A glutamate on a helix of the antibiotic biosynthesis monooxygenase from Bacillaceae marks one edge of this site, within reach of both CDR1 and CDR2 of a 113-residue nanobody. From there the site runs across helices and onto neighbouring strands, mixing charged and hydrophobic side chains.

Target sequence: MIRVVCKAKLKPGVNIEEYLEIAREVVLETRKEKGCIMYTLHEDINDPSILTTLEEWEDEESINQHNKSKHILRMVPELRKLRESTEINLYKEVK

Starting nanobody: QVQLQESGGGLVQAGGSLRLSCAASGNISSLYYMGWYRQAPGKEREFVAAITINGKTDYADSVKGRFTISRDNAKNTVYLQMNSLKPEDTAVYYCASDGLSYWGQGTQVTVSS

This is the structural model for those sequences.
Amino acid sequence: MIRVVCKAKLKPGVNIEEYLEIAREVVLETRKEKGCIMYTLHEDINDPSILTTLEEWEDEESINQHNKSKHILRMVPELRKLRESTEINLYKEVK
Amino acid sequence: QVQLQESGGGLVQAGGSLRLSCAASGNISSLYYMGWYRQAPGKEREFVAAITINGKTDYADSVKGRFTISRDNAKNTVYLQMNSLKPEDTAVYYCASDGLSYWGQGTQVTVSS
């Protein structure tokens, strides 16, 4: 199992609902993917312009297929236009 | 914040070769997945090749056997060796990482007949 945190900060003045409309579709399509265990969108409690996905994937292959999927190729470039910055970190559990 | 910088594009005759590079910089604690994507005028972006931090590779059918992706983890750099180039390979080539959230500015590859 691989856990992912994708933290996005939106550009100043961006319409947050425009971002959420696209991001919600990404969530819905990604949850249909084989090997997607969890894919959830969150707003930072203190800053509504910081939007974070918390993700769980079965394995490396699941993430590889995600990165090639049509919905990601179509929609993530549109999200990126609205982001000032993005930070992605991948984790595995330490037993 | 991660920044990706592509280089190595240019004009080449059909049958020729080019080697693209993608250097990653910034807060790069781990770049698990790095890949090449391309977009020709009037077409959608498409997957070309990818490599994971563990060296597992994947290729689009249209480039398999002609293109080779490799990675130098110490330099945080990924390479795309493109051999036997065809006019159909003409496109802007983009380096992308981790869910396509990190994306380069692109480098133009033009293959003339």

All structures here are computed, and each verdict on binding is a prediction from a modelled interface, not a measurement. Numbering is sequential along each chain and follows no antibody scheme. Swaps are always in the binder, and each design is built from, and compared with, the best design so far.

With D98→T and G99→S in CDR3, the nanobody is predicted to bind more weakly. In the starting design, D98 rests against target I88, and the backbone of G99 hydrogen bonds to target N67. The variant cannot be placed reliably, so neither swap can be singled out, and both are dropped.

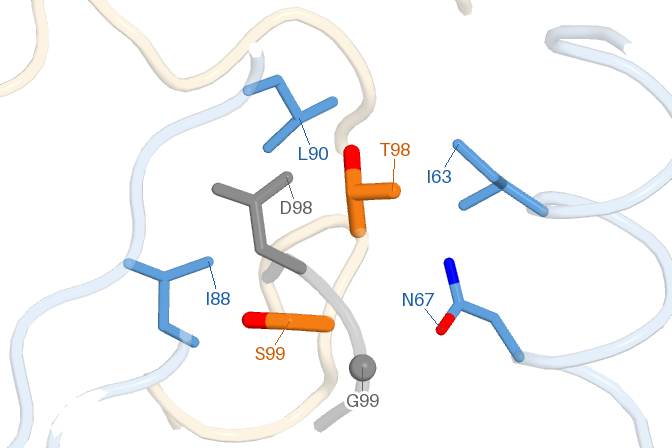
D98→T and G99→S near target I63, N67, I88 and L90, with old side chains in gray, new ones in orange and target residues in blue. These views use one predicted model apiece and draw its polar contacts as dashes; the text goes by what most predictions agree on, which may be fewer bonds.

Y102→W, also in CDR3, is predicted to diminish binding greatly. The tyrosine lies along target T86, E87 and I88 and hydrogen bonds to that strand's backbone. Tryptophan is bulkier and lacks the hydroxyl, which may spoil the fit in this setting, though the model gives no dependable pose. Tyrosine stays.

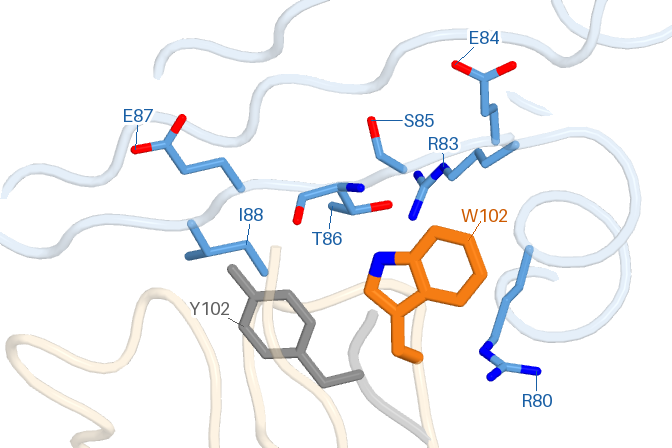
Y102→W, overlaid on the earlier pose, beside target T86, E87 and I88.

The design with L100→E is expected to be a far weaker binder and is set aside. Binder L100 sits on a hydrophobic patch of target I72, L73 and V76. The variant's placement is uncertain, but burying a carboxylate there would probably cost its hydration with little in return.

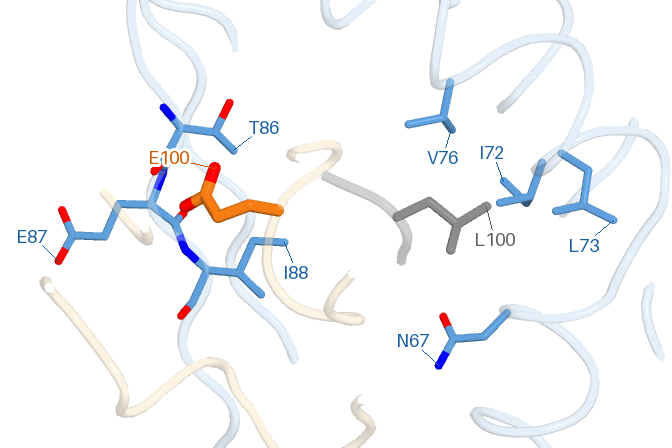
L100→E, overlaid on the earlier pose, near target I72, L73 and V76.

With D98→M, predicted affinity rises sharply. Aspartate touches target I88, while methionine reaches both I88 and L90, and a flexible nonpolar chain plausibly suits them better than a charge does. Elsewhere, binder N27 gains a hydrogen bond to target N89, and binder S101 loses one to target R83. This becomes the best design so far.

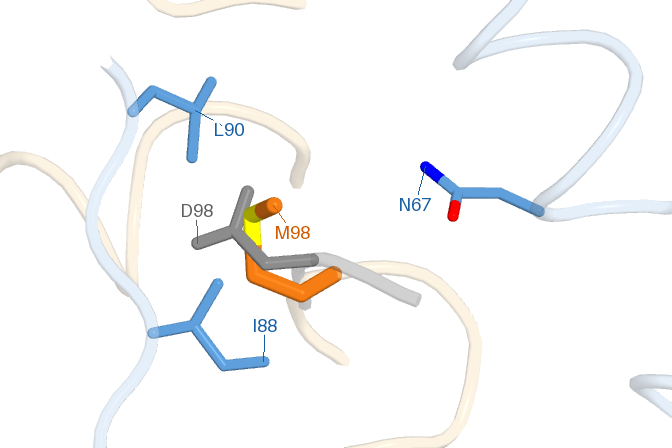
D98→M with target N67, I88 and L90.

Y33→W in CDR1 and S101→E in CDR3 are together predicted to boost binding. Position 33 gives up target E60, I63 and L90, and now hydrogen bonds to N64 and leans on N67. Where serine only grazes the target, E101 forms a salt bridge with target R83 and a hydrogen bond to T86. The charge pair is an appealing explanation, but the swaps are not tested separately. Both are carried forward.

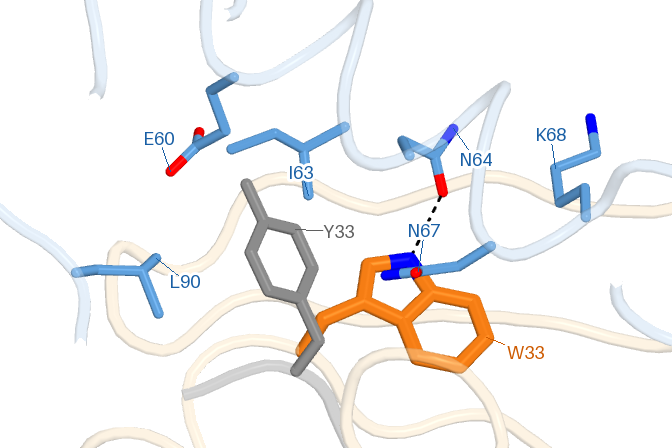
Y33→W among target E60, I63, N64, N67 and L90.

Y102→D leaves predicted affinity about where it is. A hydrogen bond to the backbone of target T86 gives way to a salt bridge with target R80, and binder Q1 picks up a backbone bond to T86. These changes may offset one another, and the swap is not kept.

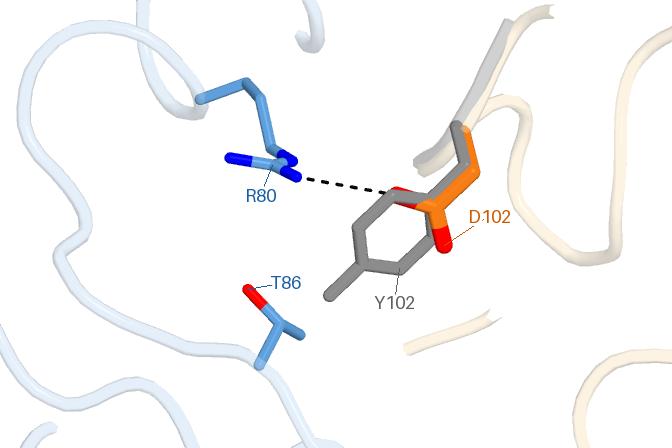
Y102→D with target R80 and T86.

The design carrying S30→G in CDR1 and G99→Q is expected to be a weaker binder. Position 30 only brushes target I88 either way. Glutamine keeps the backbone bond to target N67, adds a hydrogen bond to E55 and meets H66, while binder K56 loses its packing against target E60 and E61. The contacts do not clearly explain the decline, and neither swap is retained.

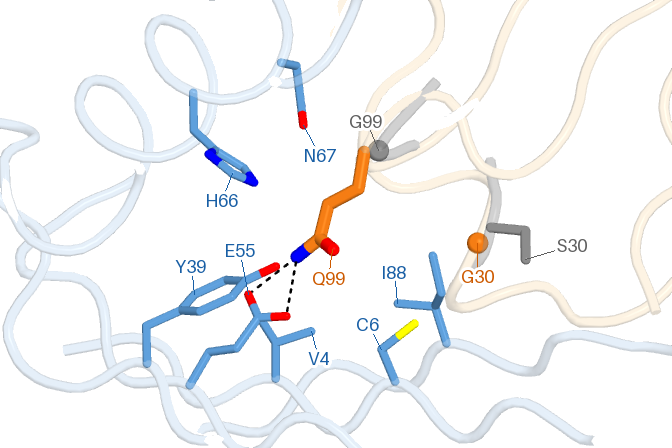
S30→G and G99→Q near target E55, H66, N67 and I88.

With Y32→I in CDR1 and T52→L in CDR2, predicted affinity falls. Both original residues hydrogen bond to target E60, whereas their replacements only press against it. Surrounding a carboxylate with hydrocarbon in place of hydroxyl groups is a likely penalty, and the pair is dropped.

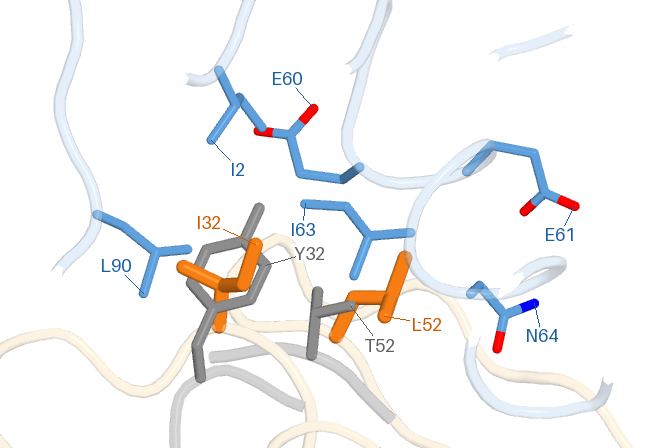
Y32→I and T52→L around target E60, N64 and L90.

K56→S in CDR2 is predicted to leave binding essentially unchanged. Lysine's salt bridge with target E61 is replaced by a hydrogen bond from serine to target E60. One polar contact seems to stand in for the other, and lysine stays.

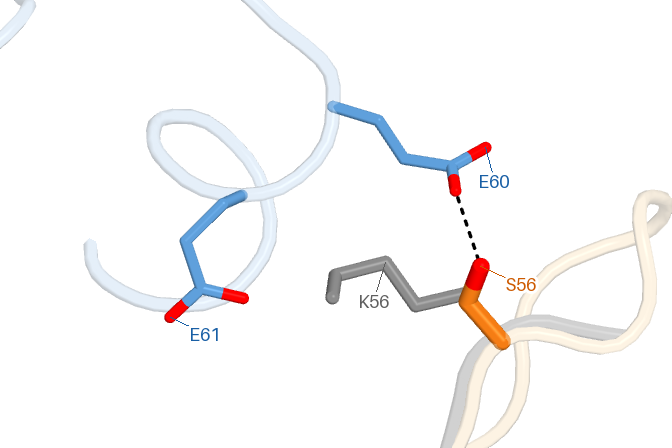
K56→S beside target E60 and E61.

The design with T52→A and N54→G is predicted to bind about as tightly as the best design so far. Both positions lose their hydrogen bonds to target E60, while binder S29 and S30 gain bonds to the backbone of target L90 and I88. The CDR2 bonds may be dispensable, or the CDR1 gains may compensate. Neither swap is adopted.

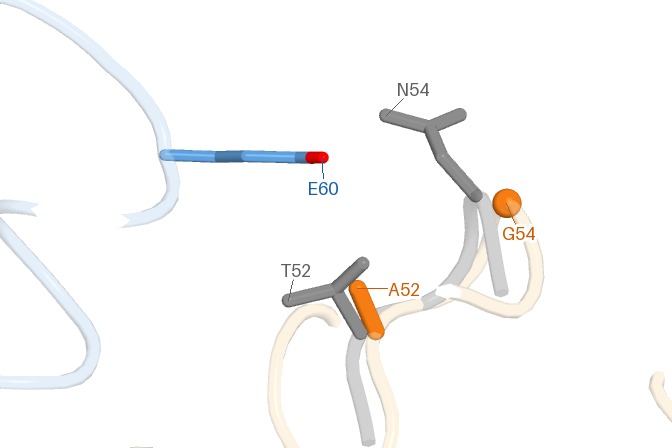
T52→A and N54→G beside target E60.

D58→K in CDR2 makes predicted affinity fall steeply. Aspartate hydrogen bonds to target N64 and forms a salt bridge with K68, despite lying near the like charge of E61. No trustworthy pose emerges for the variant, but lysine would presumably repel target K68. Aspartate remains.

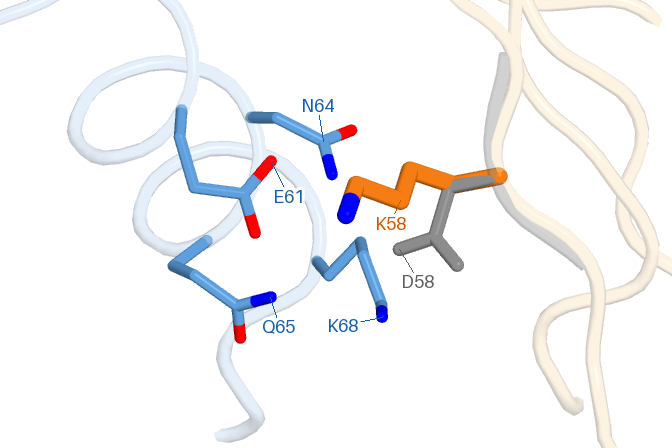
D58→K, overlaid on the earlier pose, near target E61, N64 and K68.

Combining L100→I with Y102→W is predicted to diminish binding. Isoleucine keeps target I72 and L73 and adds V76 and P77. Tryptophan trades tyrosine's hydrogen bond to the target backbone for packing against T86 and I88. Meanwhile binder M98 loses touch with target I63 and L90, which may outweigh the additions. This design is set aside.

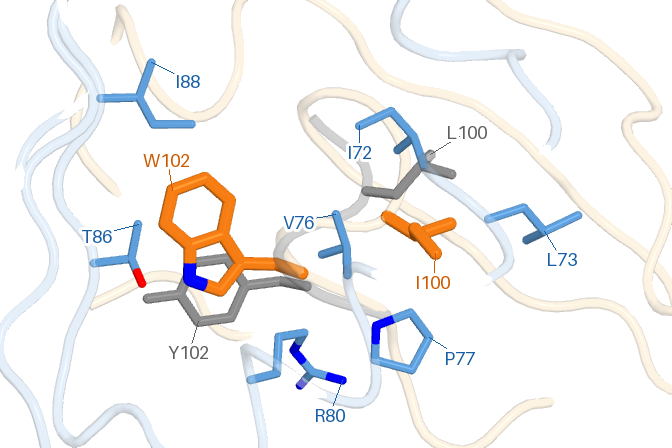
L100→I and Y102→W with target I72, L73, V76, P77, T86 and I88.

With W33→H and E101→G, the nanobody is predicted to bind far more weakly, so both are discarded. The swaps shrink the ring that lies on target N64 and N67 and remove the carboxylate paired with target R83. Either loss could matter, and the variant's pose is too uncertain to say more.

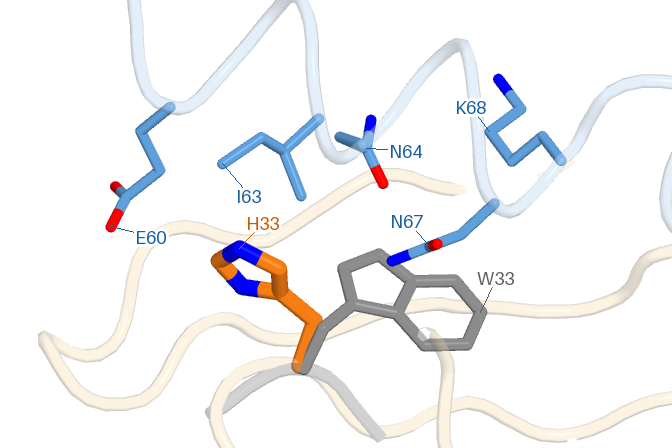
W33→H, overlaid on the earlier pose, near target E60, N64 and N67.

After N54→R, predicted affinity holds roughly steady. A hydrogen bond to target E60 becomes a salt bridge, but nearby binder K56 loses its packing against target E60 and E61. The two positive side chains may be competing for the same acidic patch. Asparagine stays.

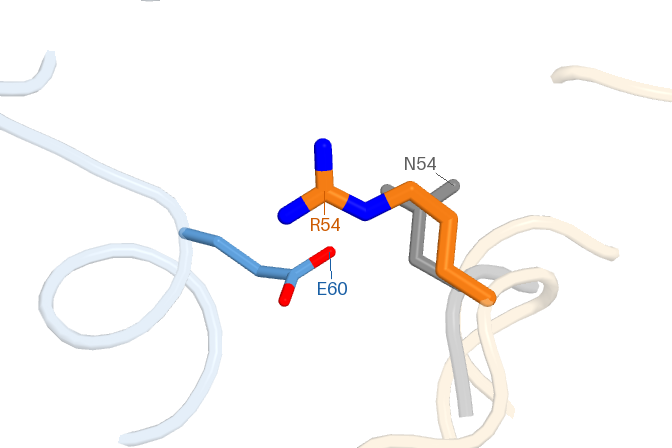
N54→R beside target E60.

The design pairing G99→E with Y102→W is expected to be a stronger binder. Glutamate keeps the backbone bond to target N67 and adds packing against H66 and I88, although it approaches the like charge of E55. Tryptophan again exchanges a hydrogen bond for contact with target T86 and I88, and binder S29 and S30 gain bonds to that strand's backbone. The added packing may outweigh the repulsion, but neither swap is tried alone on this background. The pair goes forward as the best design so far.

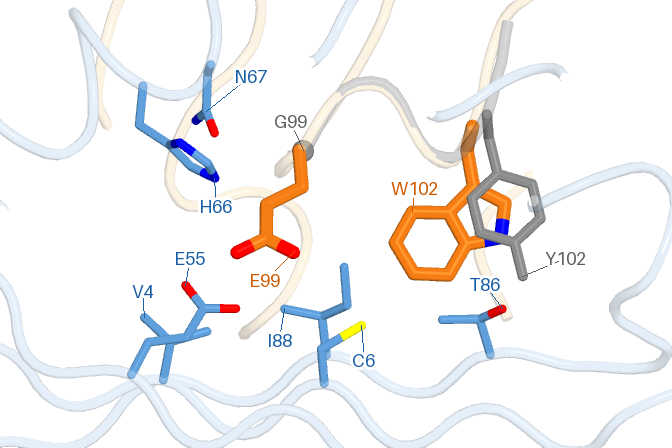
G99→E and Y102→W among target E55, H66, N67, T86 and I88.

L100→T has little effect on predicted affinity. Leucine touches target N67, I72 and L73, while the smaller threonine keeps only I72. A neutral side chain with a methyl group may be tolerable here in a way that the earlier glutamate is not. Leucine is retained.

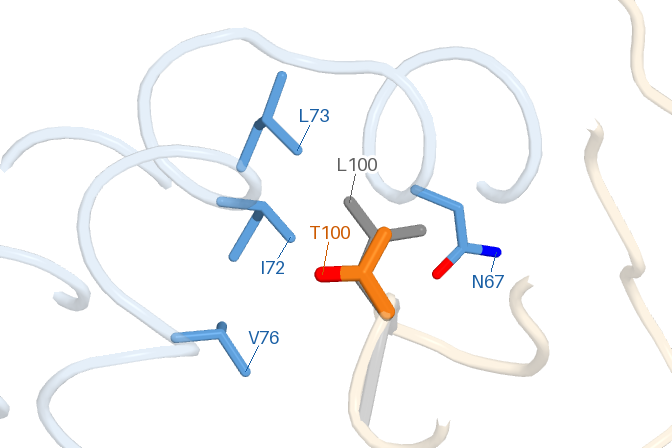
L100→T near target N67, I72, L73 and V76.

W33→Y together with E99→Y is predicted to diminish binding greatly. Position 33 still lies on target N64 and N67 but loses its hydrogen bond. Y99 reaches target V4 and hydrogen bonds to E55 and W57, while binder N27 loses its bonds to target I88 and N89. The ring at 99 may shift the binder, but the contacts do not readily explain so large a drop. Neither swap is kept.

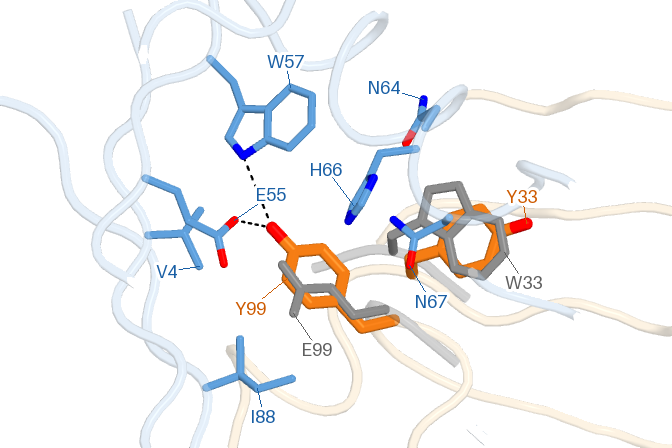
W33→Y and E99→Y with target V4, E55, W57, N64 and N67.

With Y32→K and T52→N, the design is expected to be a much weaker binder and is not adopted. Binder Y32 and T52 both hydrogen bond to target E60, and the tyrosine also covers target I63 and L90. The variant has no reliable placement, but losing the ring may cost more than a positive charge near E60 can repay.

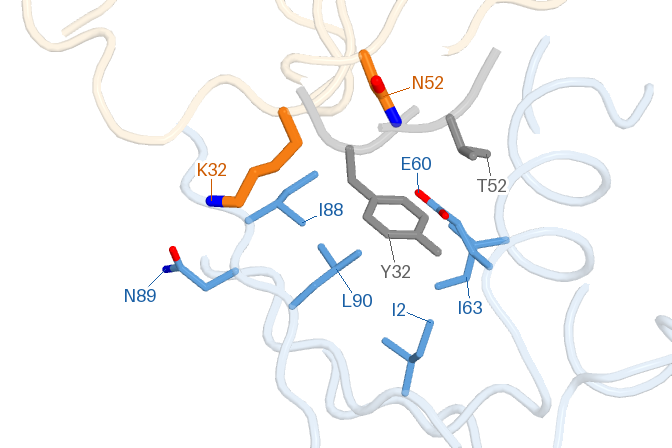
Y32→K and T52→N near target E60, I63 and L90.

The best design overall carries Y33→W, D98→M, G99→E, S101→E and Y102→W. It is predicted to bind far more tightly than the starting nanobody, and its interface is modelled with confidence.

Final sequence: QVQLQESGGGLVQAGGSLRLSCAASGNISSLYWMGWYRQAPGKEREFVAAITINGKTDYADSVKGRFTISRDNAKNTVYLQMNSLKPEDTAVYYCASMELEWWGQGTQVTVSS

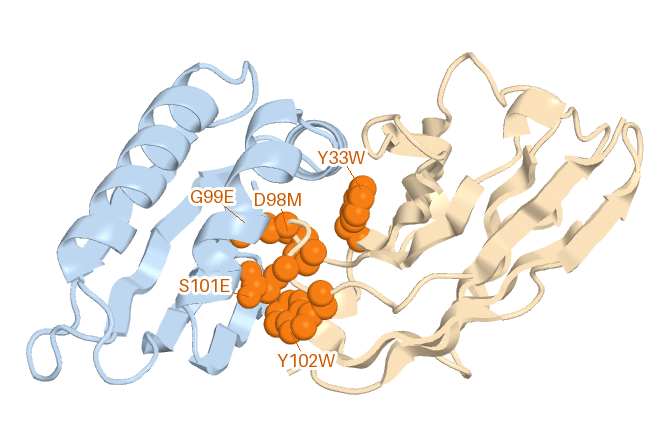
The whole final complex, with the target in pale blue, the binder in pale orange and side chains that differ from the start as orange spheres.

Against this target, the predictions favor a CDR3 that covers hydrophobic surface, with matched charges around it. The clearest preference is at binder position 98, for a flexible nonpolar side chain such as methionine against target I63, I88 and L90. Binder position 100 suits an uncharged residue, leucine or threonine, beside target I72, and position 58 suits an acid facing target K68. Other preferences are supported only as pairs: binder W33 on target N64 and N67 together with binder E101 at target R83, and binder E99 with W102 around target H66, T86 and I88.

Near target E60, the predictions favor keeping binder Y32, which offers both a ring and a hydroxyl, though it is only ever changed alongside T52. Binder positions 54 and 56 are more forgiving. The changes to avoid are an acid at 100, a positive charge at 58, hydrocarbon side chains at both 32 and 52, and trimming 33 and 101 together. Binder positions 99 and 102 appear to depend on the swaps that accompany them, and extra contacts there do not by themselves mean higher predicted affinity.